# Designing a minibinder for the Clostridium ATP synthase epsilon chain

The target is the ATP synthase epsilon chain from Clostridium: MAKNIKLTILTPEKEFYSGEILRLNTEGEDGRFTILASHVPMVSPLKPTVTIFTDLAGKELKVFTSTGILRVYTDNVEILCSACEWPEDIDILRTKKAKERAEERLLHTDGIDLKRAENAILRSIMRMKTKE

The starting binder is a helical minibinder of 82 residues: MTKWKKRYIDHLASVKKYAKKLEEKGDIKGKDNVEKSIEIIKKVDDVRIQAFLLQFFLDEVDDDGSDAIPEMFLKFLLKVLN

Predicted starting complex, target first:
């Protein structure tokens, strides 16, 4: 049996990644989970998180994936996310400034706008965590 | 089900508010592209996906804020929801 999954990561701007992998670990509403070959079909919302996958050489790759959708079908996994960034492409200074802006918004917002500020903080935290 | 329906309704209201702000600053093409995106998302037969697509848009607006976001997002929806 094949032990491989075809992973495709799409963002609005480009196809961020396409390749065969051994496993993928990411995070949905109920916590982190792992996709292996022969996984049953599913669709899952994804939270901003560090997504980790292992290529065919056994190398572990880390990427920041923002809000998105994961689809599994017939040894294919698709991630559709609003942003995806390699650790080396994440600008810590810009990320810290974005976090500060979101924290300032928390002081002056409520209701729906409060949740948007909280999500922006979460994205910033997970971007920084991806670089660790 | 009711949790996801509430998320959808709340996010839709936020996206409509953003479209109104685009209109107020004279960006009529941006407003139109947002409204077209809403119409596409309304046709999706899964309220979880509807809510996440709207959150997806709001995340882009909050992180980037570029006037190009409405056009870019509409093109993305048309590509992935074929």

The site has a largely uncharged patch of strands and loops, including target Pro12, Val43, Pro45, Thr67, Ile69, Leu80 and Ser82, which meets the binder's third and fourth helices. Nearby, target helices present Arg105, Arg116 and Arg123 to acidic binder residues. The binder's first helix reaches target Glu29 and Ile112.

All structures and changes in binding here come from computation, not experiment. Each candidate makes one swap in the parent, the best binder so far, and a swap is carried forward only where stated.

1. What does D59G do, given that binder Asp59 hydrogen-bonds to target Thr67 and forms a salt bridge with Arg123? Predicted affinity decreases. The candidate has no reliable modelled placement, but glycine has no side chain to make either interaction, which probably explains the loss.

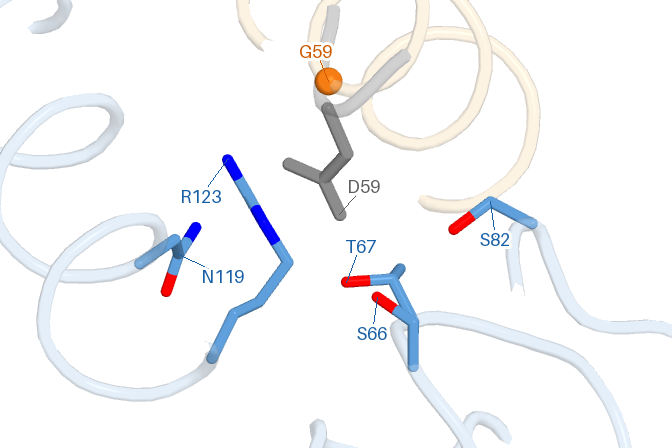
D59G is shown with the old side chain in gray, the new residue in orange, and target Ser66, Thr67, Ser82, Asn119 and Arg123 in blue. Here and below, any dashes link polar atoms that lie close in one sampled model; the text follows the consensus of the predictions, so the two can differ.

2. Binder Gln55 rests against target Thr67, so how does Q55V fare? This candidate is expected to be a weaker binder, and its contacts are uncertain. Valine is short, nonpolar and less suited to a helix, and any of these could matter.

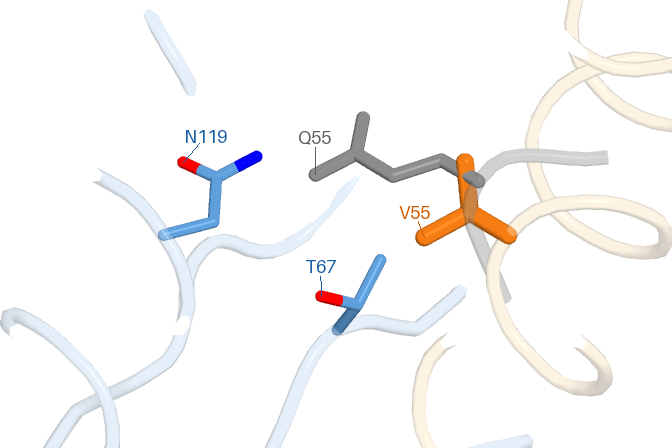
Q55V is shown beside target Thr67 and Asn119.

3. What follows from F56M, where binder Phe56 lies against target Pro12, Cys81 and Ser82? Predicted affinity increases greatly, and the candidate becomes the parent. Met56 keeps target Cys81 and Ser82 while trading Pro12 for Thr67 and Gly68. A flexible nonpolar chain may follow this surface better than a rigid ring.

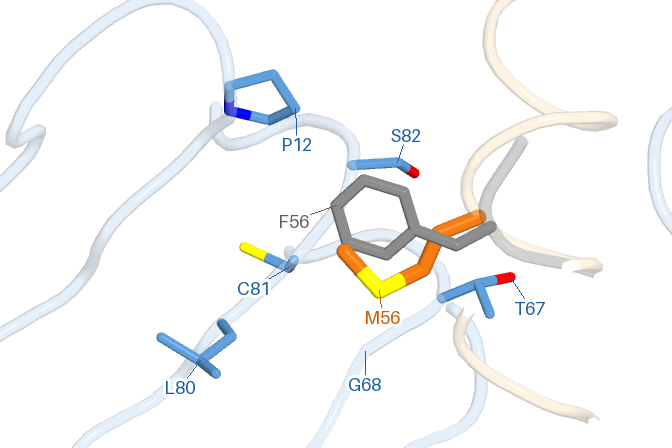
F56M is shown among target Pro12, Thr67, Gly68, Cys81 and Ser82.

4. Binder Leu53 packs against target Ile69; what happens with L53K? The result is expected to be a much weaker binder. Lys53 only grazes Ile69, and binder Arg48 loses its hydrogen bond to the backbone of target Val43. A charged group is probably a poor partner for this hydrophobic spot.

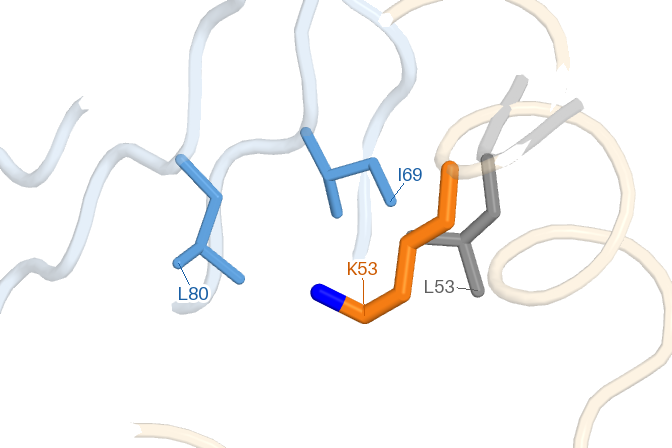
L53K is shown with target Ile69 and Leu80.

5. How does M56V play out, with binder Met56 spanning target Thr67, Gly68, Cys81 and Ser82? Predicted affinity decreases sharply. Of these, Val56 reaches only Thr67 and Ser82, and the bond from binder Arg48 to target Val43 disappears. Valine seems too short to cover the patch.

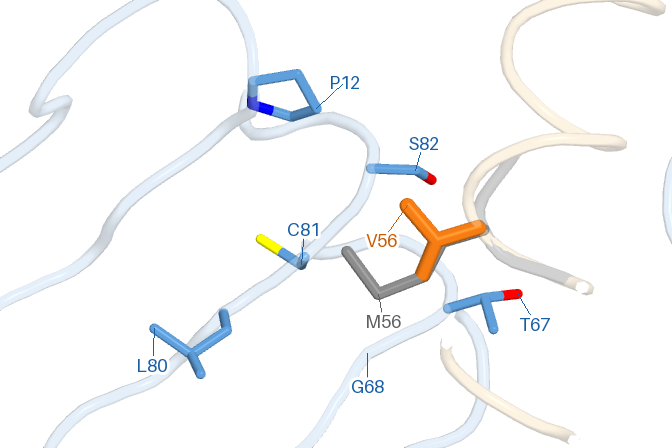
M56V is shown against target Thr67, Gly68, Cys81 and Ser82.

6. Binder Phe76 sits against target Leu10, Thr11, Pro12 and Leu80. What comes of adding a hydroxyl through F76Y? A much weaker binder is expected. Tyr76 hydrogen-bonds to the backbone of target Leu10 and Cys81 but leaves Leu80, while binder Leu58 comes off target Arg116. The new bonds may not repay the cost of burying a polar group and disturbing the packing.

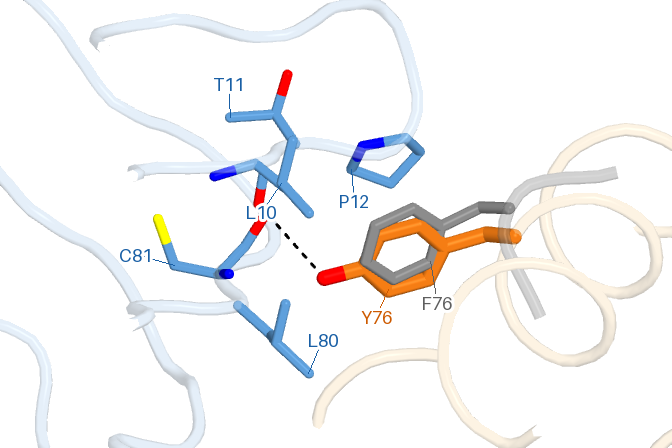
F76Y is shown with target Leu10, Thr11, Pro12, Leu80 and Cys81.

7. What is the effect of V80L, which enlarges binder Val80 where it meets target Leu80? Predicted affinity decreases steeply. The new leucine keeps that contact, but binder Phe76 loses target Leu10, and binder Arg48 loses its bond to target Val43. The added bulk may shift the binder on the surface.

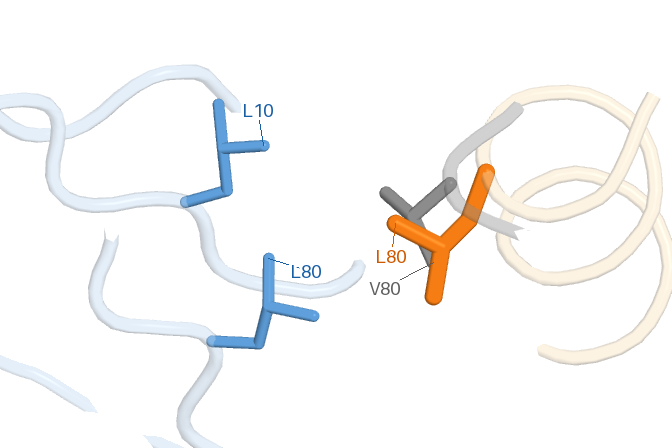
V80L is shown near target Leu10 and Leu80.

8. How does the design respond when F76V replaces the binder ring lying on target Leu10, Thr11, Pro12 and Leu80? It is expected to be a far weaker binder, and no dependable arrangement of the complex emerges. Valine is presumably too small to fill the ring's space.

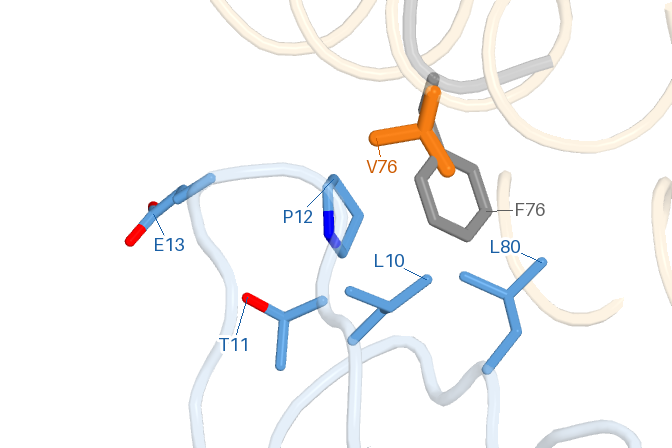
F76V is shown beside target Leu10, Thr11, Pro12, Glu13 and Leu80.

9. And what of F76L, which puts leucine on that same target patch? Predicted affinity decreases, though less than with valine or tyrosine. Leu76 holds target Leu10, Pro12 and Leu80 but misses Thr11. Binder Met56 and Val80 gain contacts, while Arg48 loses its bond to target Val43. Together, the variants suggest a preference for a large, flat, wholly nonpolar side chain.

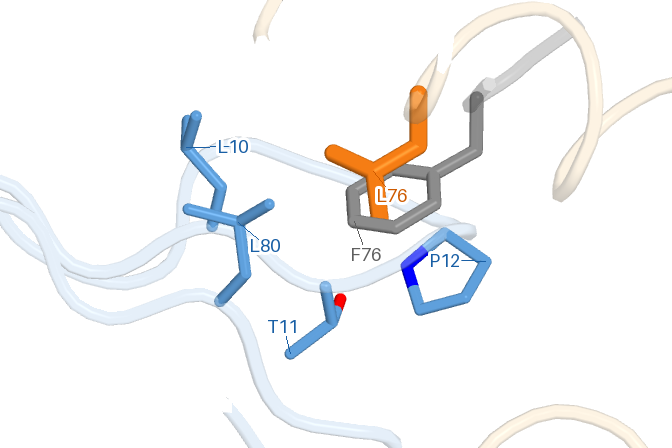
F76L is shown with target Leu10, Thr11, Pro12 and Leu80.

10. In this parent, binder Gln55 both touches and hydrogen-bonds to target Thr67. Where does Q55G lead? Predicted affinity decreases greatly, and the model cannot place the binder with confidence. Glycine removes the side chain and tends to loosen helices, which may be why it costs more than valine does.

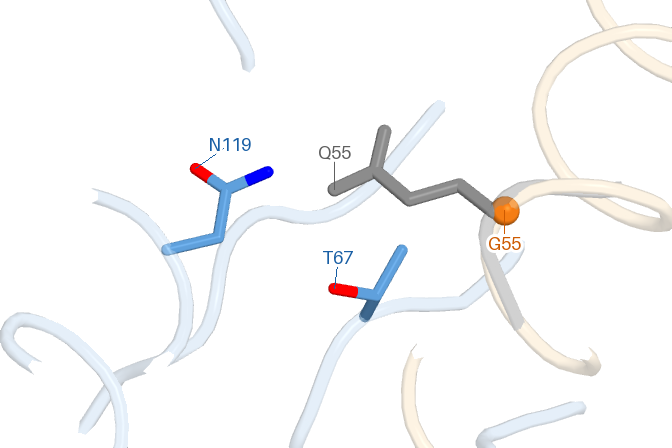
Q55G is shown next to target Thr67 and Asn119.

11. What happens when M56D puts an acid where binder Met56 covers target Thr67, Gly68, Cys81 and Ser82? The candidate is expected to be a much weaker binder. Its contacts cannot be read reliably, but aspartate probably lacks the reach and brings a charge that is costly to bury.

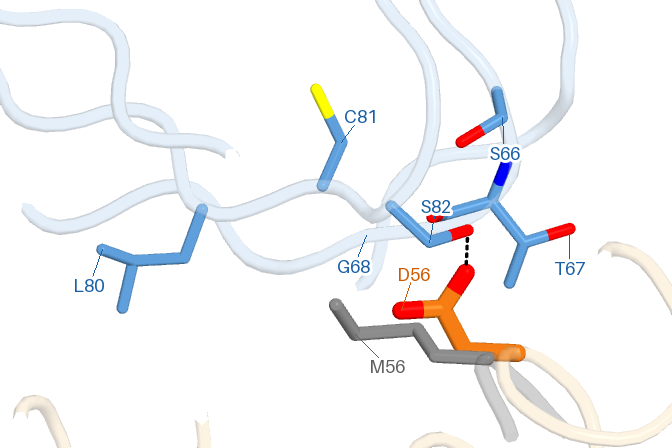
M56D is shown among target Thr67, Gly68, Cys81 and Ser82.

12. Binder Glu60 touches target Ser82 and lies near Glu13, so what does E60L bring? Predicted affinity increases by a large margin, making this the new parent. Leu60 keeps target Ser82 and adds Pro12. The gain plausibly combines nonpolar packing with relief from repulsion between the glutamates, although this swap cannot separate the two.

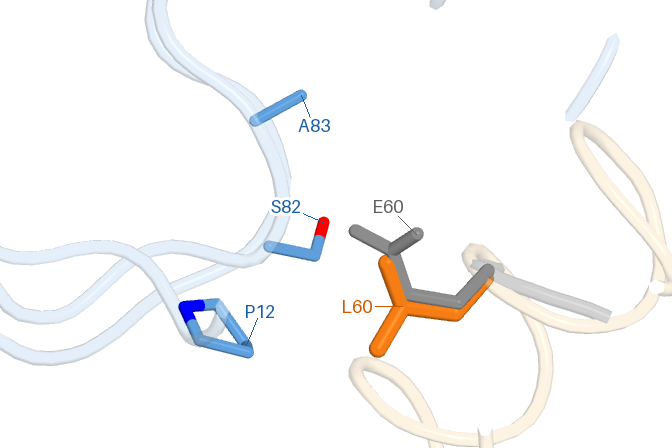
E60L is shown with target Pro12, Ser82 and Ala83.

13. Binder Val80 now has a backbone hydrogen bond with target Arg71 as well as its contact with target Leu80. How does V80W compare? It is expected to be a weaker binder. Trp80 retains both interactions and adds packing against target Ile69 and Arg71, so the contacts do not explain the drop. Taken with leucine, the result suggests that a compact residue fits best.

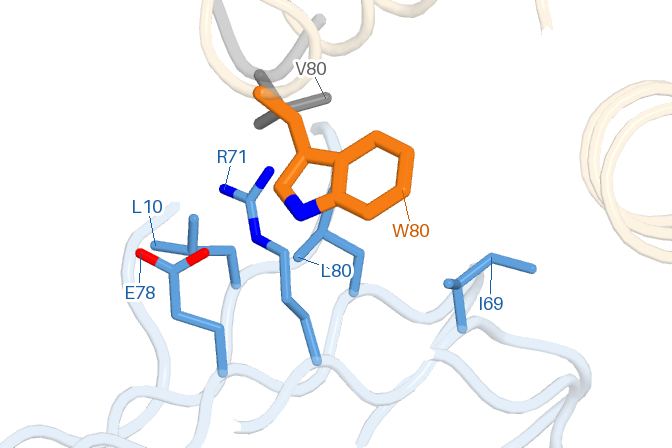
V80W is shown beside target Ile69, Arg71 and Leu80.

14. What does L53F do at the contact between binder Leu53 and target Ile69? Predicted affinity stays about the same, and the parent keeps leucine. Phe53 still lies on Ile69, though binder Phe52 loses target Leu46. Given the lysine result, nonpolar character seems to matter more here than exact shape.

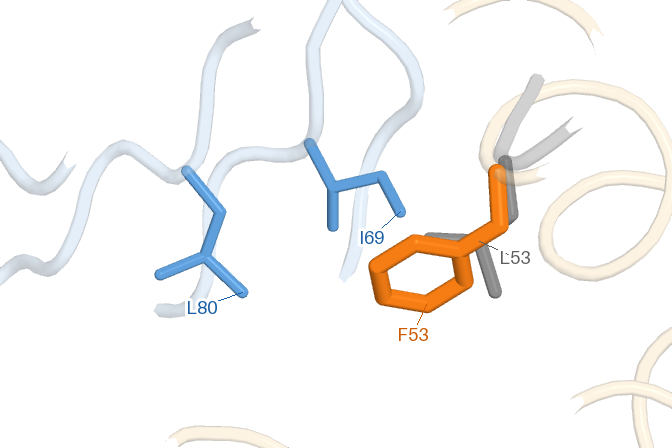
L53F is shown near target Ile69 and Leu80.

15. Binder Phe73 only brushes target Pro12; how does F73I turn out? Predicted affinity decreases. Ile73 makes no lasting target contact. Binder Asp62 gains a salt bridge to target Arg105, but binder Leu53 leaves target Ile69, and binder Gln55 loses its hydrogen bond to target Thr67. The ring may help position other interface residues.

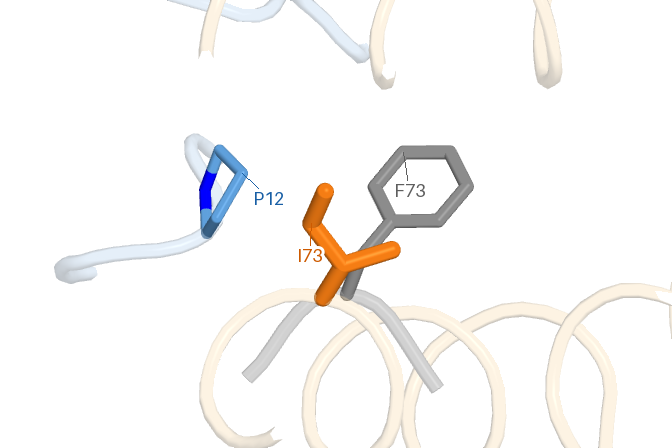
F73I is shown with target Pro12.

16. What results from M72F, where binder Met72 lies across target Pro12 and Glu13? A far weaker binder is expected. Phe72 scarcely reaches either residue, perhaps because a stiff ring cannot settle against this loop as methionine does.

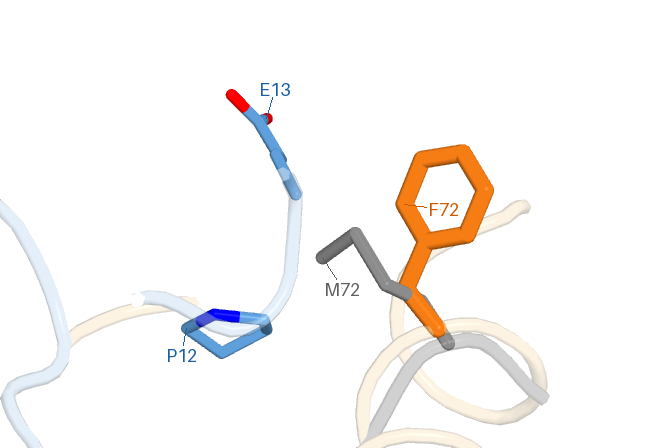
M72F is shown against target Pro12 and Glu13.

17. On the first helix, binder Asp10 touches target Ile112. What is the outcome of D10Y? Predicted affinity is essentially unchanged, so the parent stands. Tyr10 touches the same residue, suggesting that this position tolerates quite different side chains.

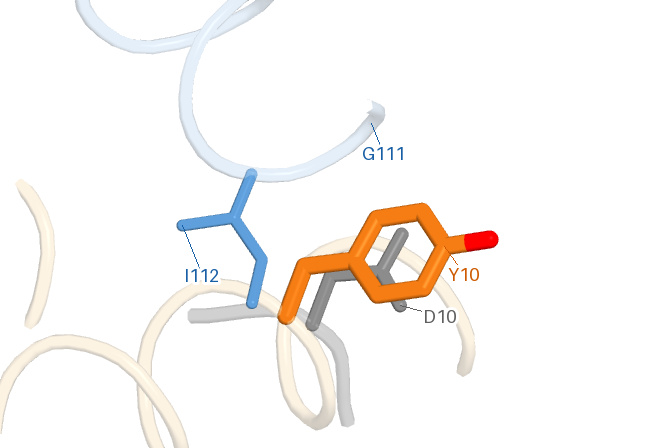
D10Y is shown beside target Gly111 and Ile112.

18. Binder Phe52 contacts target Glu29, Pro45, Leu46 and Thr67, so how does F52T fare? The candidate is expected to be a stronger binder and becomes the parent. Thr52 sits on target Gly68 and Ile69 instead. Binder Lys3 gains a salt bridge to target Glu29, and binder Trp4 and Arg7 gain contacts with target Pro45 and Lys115 respectively, although binder Gln55 loses its hydrogen bond to target Thr67. The smaller residue may let the first helix settle closer.

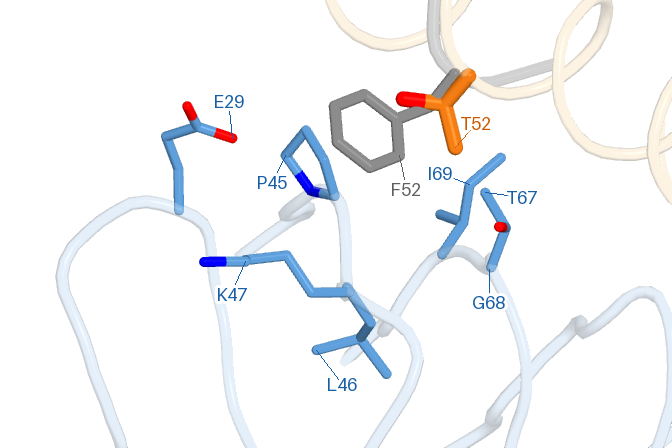
F52T is shown among target Glu29, Pro45, Leu46, Thr67, Gly68 and Ile69.

19. Binder Asp59 now hydrogen-bonds to target Ser66, Thr67, Ser82 and Asn119 and pairs with Arg123. What does lengthening it through D59E do? Predicted affinity holds roughly level, and aspartate stays. Glu59 keeps these partners except Asn119. Binder Gln55 regains its bond to target Thr67, while other contacts lapse, including binder Ser14's bond to target Asp113. Set against the glycine result, this suggests that the carboxylate matters more than chain length.

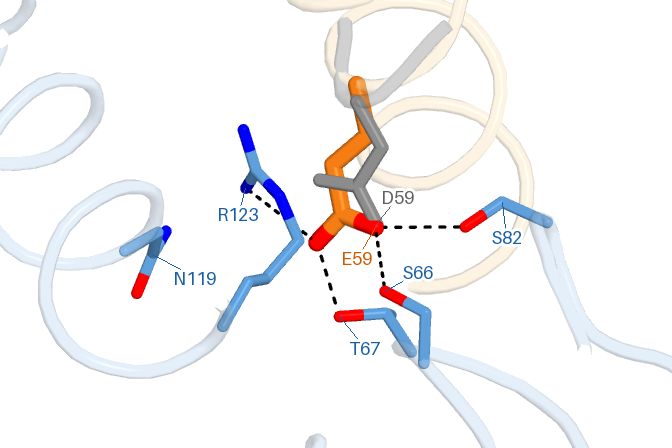
D59E is shown with target Ser66, Thr67, Ser82, Asn119 and Arg123.

The best design carries F52T, F56M and E60L, has a confidently modelled interface, and is expected to be a much stronger binder than the start: MTKWKKRYIDHLASVKKYAKKLEEKGDIKGKDNVEKSIEIIKKVDDVRIQATLLQMFLDLVDDDGSDAIPEMFLKFLLKVLN

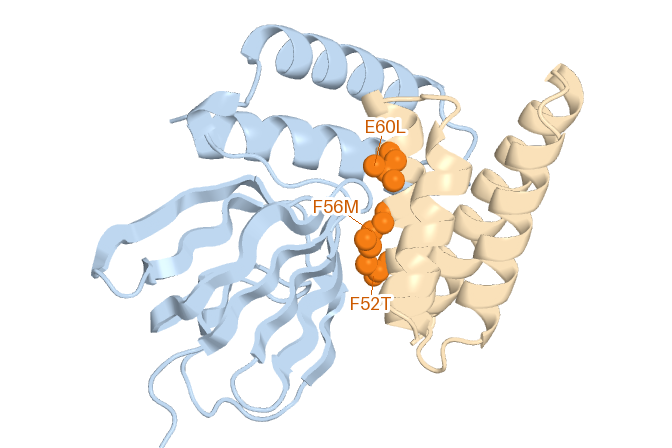
The final complex is shown with the target in pale blue, the binder in pale orange, and side chains that differ from the start as orange spheres.

What, then, does this target want from a binder? Over its strands and loops, the predictions favor closely fitted, mostly nonpolar side chains. On the binder, that means flexible methionine at 56 and 72, leucine at 60, phenylalanine at 76, compact valine at 80, and leucine or phenylalanine at 53. Threonine is preferred to phenylalanine at 52, while Phe73 appears useful despite its faint target contact.

Toward the target's helices, the predictions favor polar and acidic partners. Binder Gln55 lies on target Thr67, and an acid at binder position 59 links target Ser66, Thr67, Ser82 and Arg123. In the final model, binder Asp62 also pairs with target Arg105 and Arg116, and binder Asp63 with target Arg123 and Arg127, though no swap tests these positions.

The predictions disfavor charge on the nonpolar patch, as with binder Lys53 or Asp56, and an acid at 60 near target Glu13. They also disfavor glycine at 55 or 59, valine at 55 or 56, a ring at 72, extra bulk at 80, and either a hydroxyl or a smaller side chain at 76. Added contacts alone do not ensure higher predicted affinity, so each swap is best judged by how the whole interface responds.